The target was 6-pyruvoyl tetrahydrobiopterin synthase, an enzyme of tetrahydrobiopterin biosynthesis. Its binding site was a largely helical patch with adjoining loops, and the binder was a 113-residue nanobody. All structures and effects on binding described here were inferred by computation, not observed in experiments.

Target sequence: MAGFPAERIGYLTREQSFSACHRLHSVHLSDEENKQVYGKCNNPNGHGHNYKVEVTVRGKIDPITGMVMNLTELKRCIEEVIIIPLDHKNLDKDVPYFADVISTTENLAVYIWDNMVKMLPANKLYEIRIHETDKNIVMYRGE

Starting nanobody, numbered sequentially rather than by an antibody scheme: DVQLQASGGGSVQAGGSLRLSCVASQNILGAINVGWYRQVPGSQRERVALILNGKTHYAGSVEGRFTISRDNAKNSIYLQMNNLKPEDSAVYYCRARLDSHYWGQGTQVTVSS

Co-folded model of the target and the binder:
């Protein structure tokens, strides 16, 4: 049938902030290499960020409810996957994933994606975007 | 400088048990974490078991069959492996993380069907 869109697709983003500390130290590098690669971020005492995380889901806008996804459910998933495990934590010392994986913002995005995709309905999760600082932003789309 | 020595590997029939030991040359009481990893030739080393902040964590493929423990008085880390399967065959490595990462030399585990 000409002239009618099949469905309208929407993107819904929920933003949450959390604070965490870490040290950038790779198991695959010598101590000297770690200092050269990560500089100040390799300080043994660690450092912290106020992360801002944007979780974006994509889907059809339900013609009855007008929603891509229930915001209350998205909020609950973010609380369980992101906030409770990471807020006010040391990423390297409190989160098992980062016992082996260096806690770069890129790998934090991968961690969050992997755990969010398990909680959300299939094919809904579109993007994890993390602001490590006002200027340093990482996005990950599961690829 | 910390040295780790892993032992206890060998050959066993499927369904059998082995206990791996890892002895540190120095006190590892202050380690951030301790763990056991395994590697099959041509694959990446994978984490099997971890003690982090006093809590144990296991790979899904071994949960319920393997138990990690440590004995701080003996500077030792153990992996009790029960109900072994052929897919558990690998070189097993222990690891301790203090300010640096210290790895033991591997010990071969071979499980025949």
């Amino acid at each position: 049938m000409a002239g009618f869109p099949a469905e309208r697709i929407g993107y819904l983003t929920r933003e949450q902030s959390f604070s965490a500390c870490h040290r950038l130290h790779s198991v695959h590098l010598s101590d000297e290499e770690n200092k050269q690669v990560y500089g100040k971020c390799n300080n043994p005492n660690g450092h912290g960020h106020n992360y801002k995380v944007e979780v974006t889901v994509r889907g059809k806008i339900d013609p009855i409810t007008g929603m891509v996804m229930n915001l209350t459910e998205l909020k609950r998933c973010i609380e369980e996957v992101i906030i409770i495990p990471l807020d006010h934590k040391n990423l390297d010392k409190d989160v098992p994933y980062f016992a082996d994986v260096i806690s770069t913002t890129e790998n934090l995005a991968v961690y969050i994606w992997d755990n969010m995709v398990k909680m959300l309905p299939a094919n809904k999760l579109y993007e994890i975007r993390i602001h490590e600082t006002d200027k340093n932003i990482v996005m990950y789309r599961g690829e | 400088d910390v040295q780790l020595q892993a032992s206890g590997g060998g050959s066993v029939q499927a369904g059998g048990s082995l206990r791996l030991s890892c002895v540190a040359s120095q006190n590892i009481l202050g380690a951030i974490n301790v763990g056991w990893y395994r590697q099959v030739p041509g694959s990446q080393r994978e984490r099997v078991a971890l003690i982090l902040n006093g809590k144990t964590h296991y790979a899904g493929s071994v949960e319920g069959r393997f138990t990690i423990s440590r004995d701080n008085a003996k500077n030792s880390i153990y992996l009790q492996m029960n109900n072994l399967k052929p897919e558990d065959s690998a070189v097993y490595y222990c690891r301790a993380r203090l300010d640096s990462h210290y790895w033991g030399q591997g010990t071969q585990v071979t499980v025949s069907s």

The site spanned target residues Asp92 to Asp100, together with loop residues Arg23, His25 and Val27. The nanobody met it with all three complementarity-determining regions (CDRs) and with framework residues Tyr37 and Arg47. Each candidate was built from and compared with the working design, the best sequence up to that point.

Introducing Arg97Trp and Ser100His into CDR3 was predicted to weaken binding greatly. The binder's Arg97 had lain at the edge of contact with target His25, Asp92, Phe98 and Ala99, while its Ser100 had hydrogen-bonded to target Asp31. The candidate could not be docked reliably. Losing a positive charge near an aspartate, adding bulk or disturbing the hydrogen bond could each have contributed.

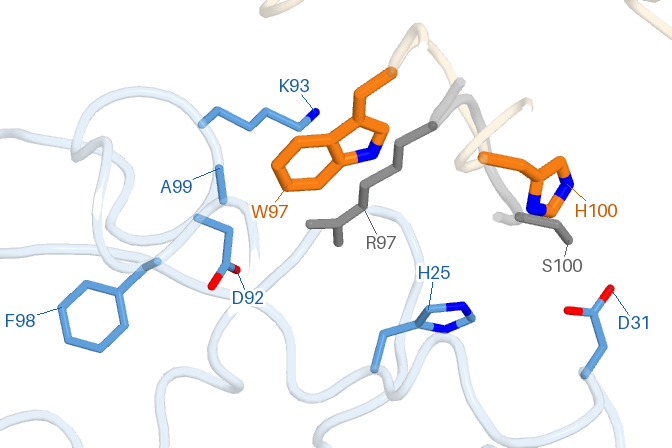
Arg97Trp and Ser100His near target His25, Asp31, Asp92 and Ala99, with old side chains in gray, new ones in orange and target residues in blue. Here and below, any dashes link polar atoms that lie close in one sampled model; a bond that most other predictions lack is treated as absent in the text.

Our calculations indicated that Leu50Val, in CDR2, strongly disfavored complex formation. Leucine had rested against target Pro96 and Ala99, and no dependable binding geometry emerged with valine. Both side chains are hydrophobic, so the shorter, β-branched valine probably lacked the reach or shape for this surface.

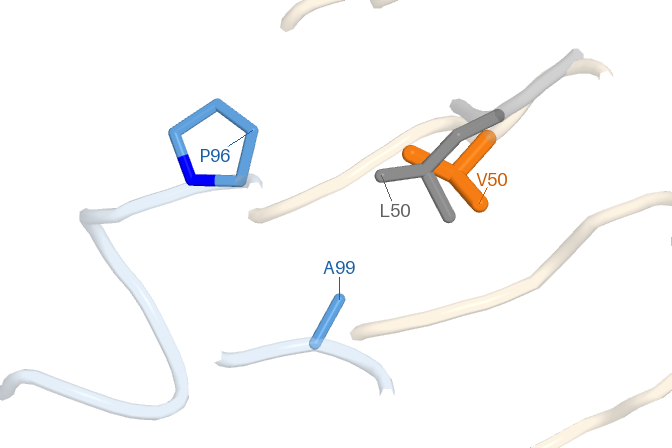
Leu50Val beside target Pro96 and Ala99.

In simulations, the CDR2 variant Leu52Trp/Asn53Asp was predicted to bind far less favorably than the working design. The binder's Leu52 had lain against target Lys93, Val95 and Pro96, and its Asn53 had hydrogen-bonded to target Asp94. The new complex was poorly defined. Tryptophan may have crowded the site, and aspartate would replace a hydrogen-bond donor with a charge that repels Asp94, but these effects were not separated.

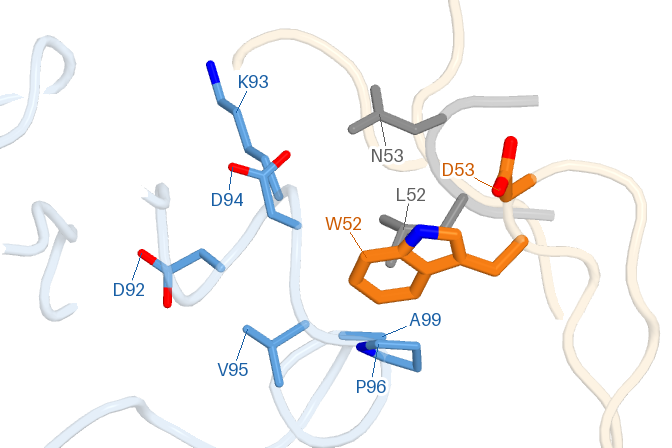
Leu52Trp and Asn53Asp near target Asp92 to Pro96 and Ala99.

With Asp99Phe in CDR3, binding was expected to weaken. The binder's Asp99 had hydrogen-bonded through its backbone to target Arg23, and the candidate's placement was uncertain. Phenylalanine has the same backbone groups, so the cost may have come from altered loop shape or the loss of negative charge near the arginine.

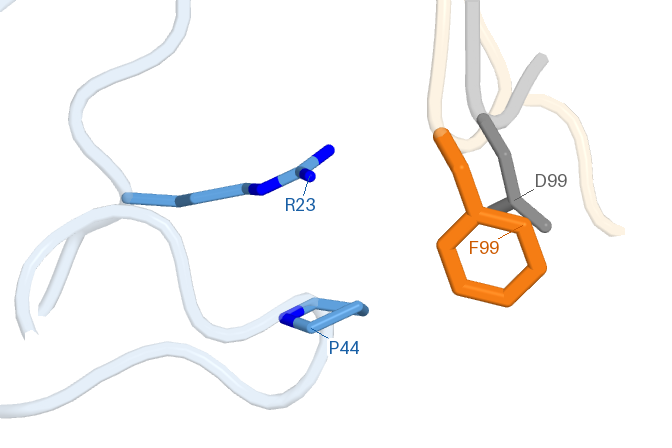
Asp99Phe with target Arg23 and Pro44.

The calculations indicated that Asn33Asp in CDR1, combined with Arg97Asn in CDR3, strongly disfavored the complex. The binder's Asn33 had only grazed target Ala99, and its Arg97 had also been peripheral. No reliable arrangement was found, which such faint contacts did not explain, although both mutations made the binder more negative toward an aspartate-rich site.

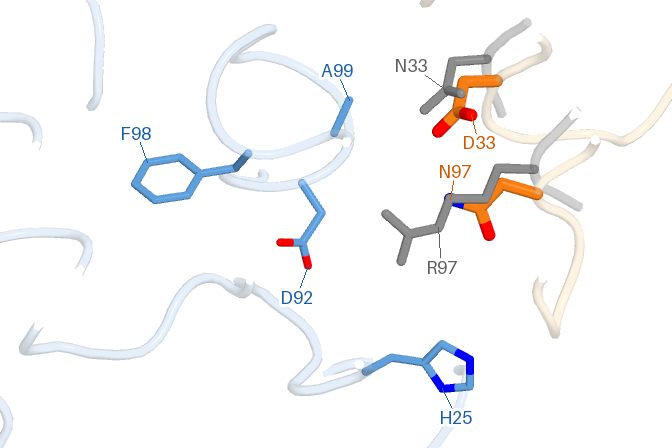
Asn33Asp and Arg97Asn near target His25, Asp92, Phe98 and Ala99.

The variant with His57Tyr in CDR2 and Ser100Arg in CDR3 was predicted to bind more favorably and became the working design. Tyrosine kept histidine's contact with target Pro96, and its larger aromatic face plausibly suited the proline ring. The binder's Arg100 gave up the hydrogen bond to target Asp31 and only brushed Val27. Elsewhere, binder Arg97 settled against target Val27, while Ile32 left target Lys93 and Arg95 lost its hydrogen bond to the target's Ala99 backbone. Neither mutation could be credited alone.

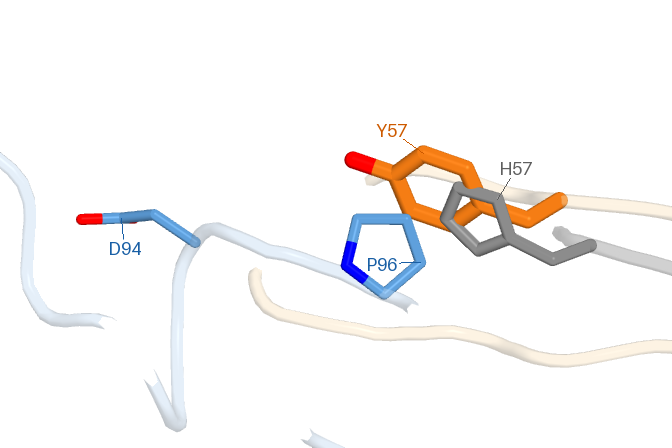
His57Tyr beside target Asp94 and Pro96.

Adding Leu52Gln in CDR2 and Arg100Asn in CDR3 was predicted to weaken binding. Leucine's packing against target Lys93 and Pro96 gave way to glancing contacts from glutamine. The binder's Asn100 formed hydrogen bonds to target His25 and Asp31, and its Ile32 and Asp99 regained their starting contacts. However, binder Arg95 lost its salt bridge to target Asp100, and Arg97 left target Val27. These losses may have outweighed the new hydrogen bonds.

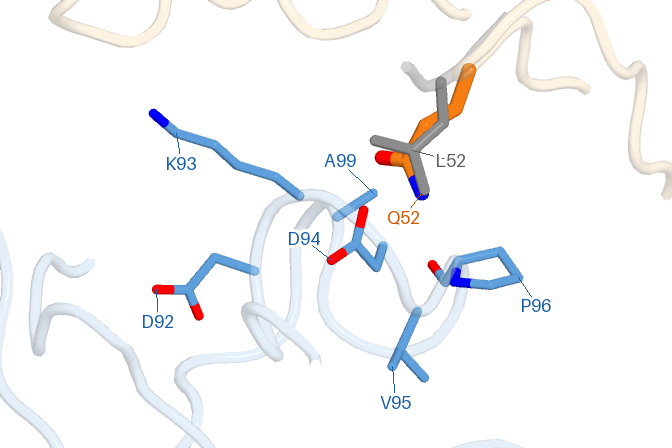
Leu52Gln near target Asp92 to Pro96 and Ala99.

By our calculations, Tyr57Lys in CDR2 strongly disfavored complex formation. Tyrosine had covered target Pro96, whereas lysine yielded no well-defined complex. A flexible, charged chain probably could not replace the flat ring that histidine or tyrosine had offered the proline.

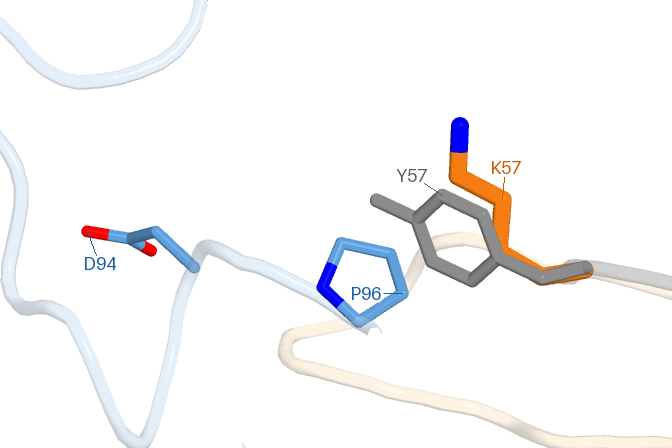
Tyr57Lys beside target Asp94 and Pro96.

In simulations, the variant with Asn33Asp alone was predicted to bind more favorably, and it was carried forward. This CDR1 residue still made only marginal contact with target Ala99, so the effect appeared indirect. Binder Ile32 returned to target Lys93, and binder Arg95 and Arg97 hydrogen-bonded to the backbones of target Ala99 and Asp92, respectively. Contacts from Leu50 to target Ala99 and from Arg97 to target Val27 were lost. The aspartate may have helped orient the binder's arginines, which would fit its poor showing alongside Arg97Asn, although that earlier background also differed.

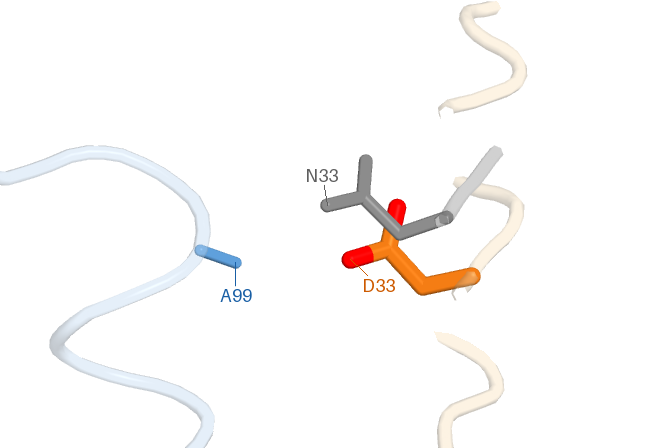
Asn33Asp beside target Ala99.

Introducing Leu52Thr into CDR2 was expected to weaken binding. Leucine had by then lain across target Asp94, Val95 and Pro96. Threonine instead pressed against target Lys93 and hydrogen-bonded to its backbone, while binder Leu50 regained target Ala99. These gains apparently did not compensate for the shorter side chain's lost coverage.

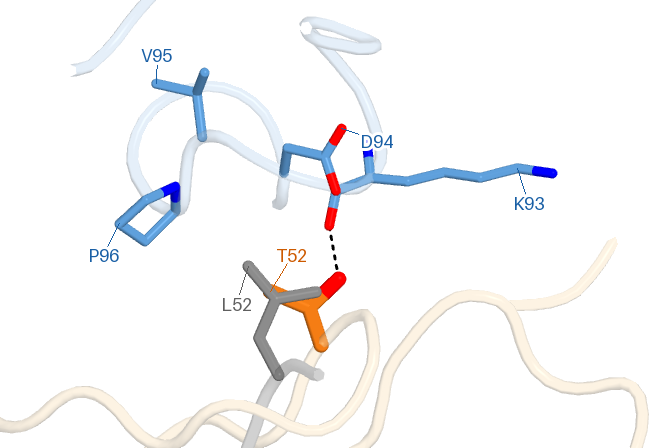
Leu52Thr near target Lys93 to Pro96.

The calculations indicated that Arg95Val, in CDR3, was highly unfavorable for complex formation. Arginine had formed a salt bridge with target Asp100 and a hydrogen bond to the backbone of target Ala99. Valine's side chain can do neither, which probably explained why the candidate had no credible docked position.

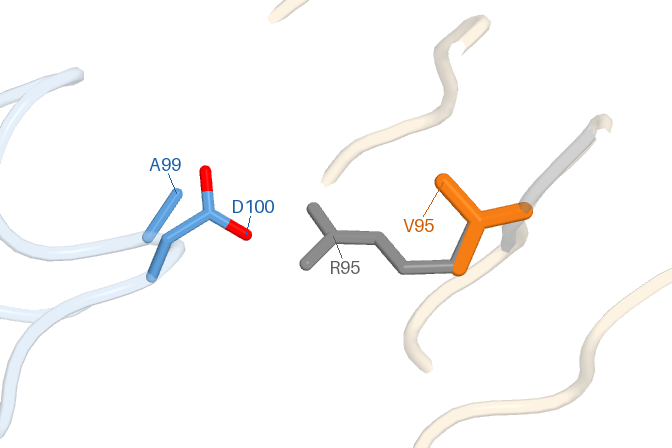
Arg95Val, overlaid on the earlier design's pose, with target Ala99 and Asp100.

The variant with Leu52Trp in CDR2 and Arg97Val in CDR3 was computed to bind far less favorably than the working design. Besides replacing the leucine that lay across target Asp94 to Pro96, it removed an arginine that had hydrogen-bonded to the target's Asp92 backbone and lain against its Ala99. The new contacts could not be established. Crowding by tryptophan and valine's lack of reach and charge were both plausible causes.

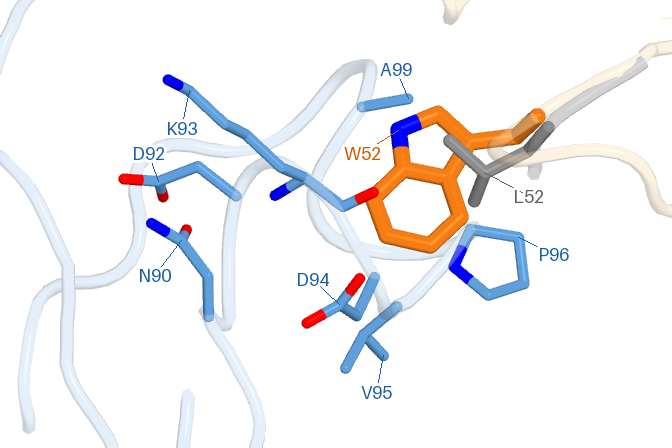
Leu52Trp, overlaid on the earlier design's pose, with target Asn90, Asp92 to Pro96 and Ala99.

With Leu52Asp and Arg97Tyr at the same positions, binding was predicted to weaken sharply. The same leucine and arginine contacts were at stake, and the binder's placement was again unreliable. Aspartate would bring a negative charge close to target Asp94, while tyrosine would remove a positive one near target Asp92, so electrostatics may have opposed both mutations.

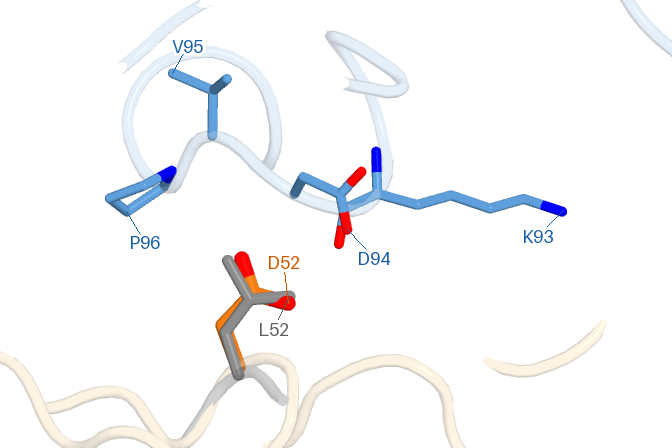
Leu52Asp, overlaid on the earlier design's pose, with target Lys93 to Pro96.

Our calculations indicated that Leu52Ala with Tyr57His, both in CDR2, strongly disfavored the complex. Both outgoing residues had contacted target Pro96, and no trustworthy structure emerged without them. Histidine had reached the proline in the starting design, but shrinking both side chains together may have left too little surface against it.

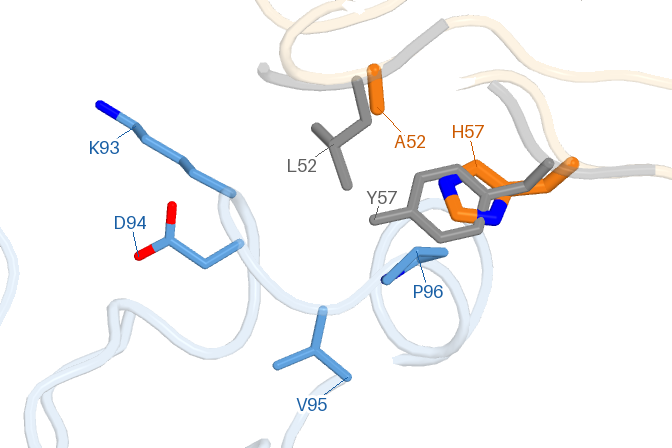
Leu52Ala and Tyr57His near target Lys93 to Pro96.

In simulations, the variant with Leu52Gln in CDR2 and Leu98Phe in CDR3 was predicted to bind more favorably, and it became the working design. Glutamine lay against target Lys93 and Asp94, giving up leucine's contacts with Val95 and Pro96, and its long, neutral, polar side chain plausibly suited those charged neighbors. Binder residue 98 made no persistent target contact before or after, so any contribution was probably indirect. Glutamine had fared worse with Arg100Asn in an earlier background, and the gain could not be assigned to either mutation.

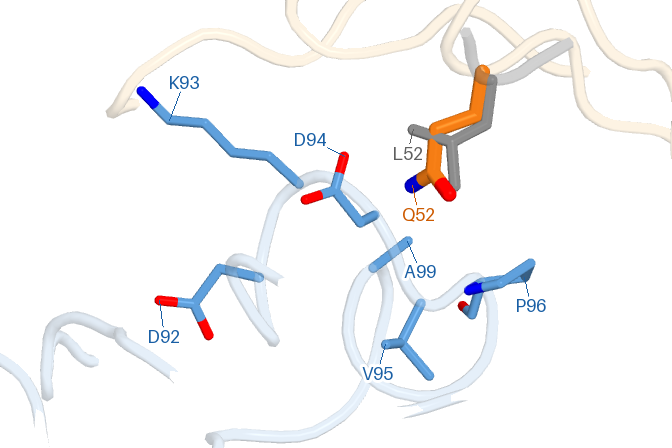
Leu52Gln with target Asp92 to Pro96 and Ala99.

This candidate was the best overall, carrying Asn33Asp, Leu52Gln, His57Tyr, Leu98Phe and Ser100Arg. Its interface was modelled with confidence, and it was predicted to bind far more favorably than the starting nanobody.

Final sequence: DVQLQASGGGSVQAGGSLRLSCVASQNILGAIDVGWYRQVPGSQRERVALIQNGKTYYAGSVEGRFTISRDNAKNSIYLQMNNLKPEDSAVYYCRARFDRHYWGQGTQVTVSS

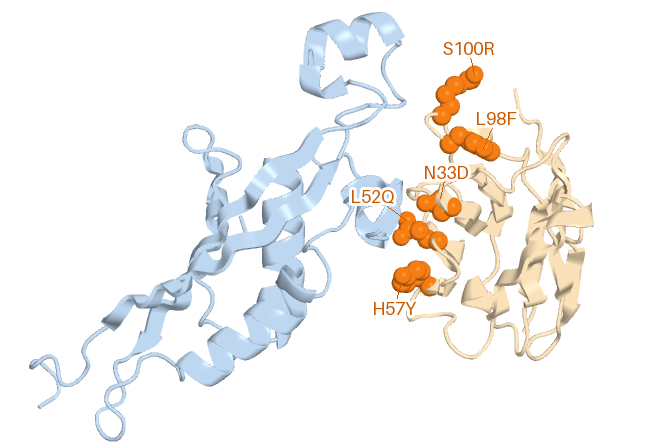
The whole final complex, with the target in pale blue, the binder in pale orange and side chains that differ from the start as orange spheres.

Overall, the predictions favored a binder that paired the target's aspartates with positive charges and hydrogen-bond donors while covering its Pro96. Target Asp100 was held by binder Tyr37, Arg47 and Arg95, of which only Arg95 was varied. Target Pro96 was best served by leucine at binder position 50 and an aromatic ring at 57, with tyrosine in the best design. Binder Asn53 bonded to target Asp94 and Arg97 to the target's Asp92 backbone, while Ile32 and His101 rested on target Lys93 and Val27, respectively. Position 52 suited a medium-length, uncharged side chain, leucine or, in the final context, glutamine. Aspartate was favored at 33 with Arg97 present, despite little direct contact.

The predictions argued against valine at binder positions 50 and 95, lysine at 57, threonine at 52 and phenylalanine at 99. They also disfavored every candidate that replaced Arg97, placed aspartate at 52 or 53, or put tryptophan or alanine at 52, although those mutations were examined only in pairs.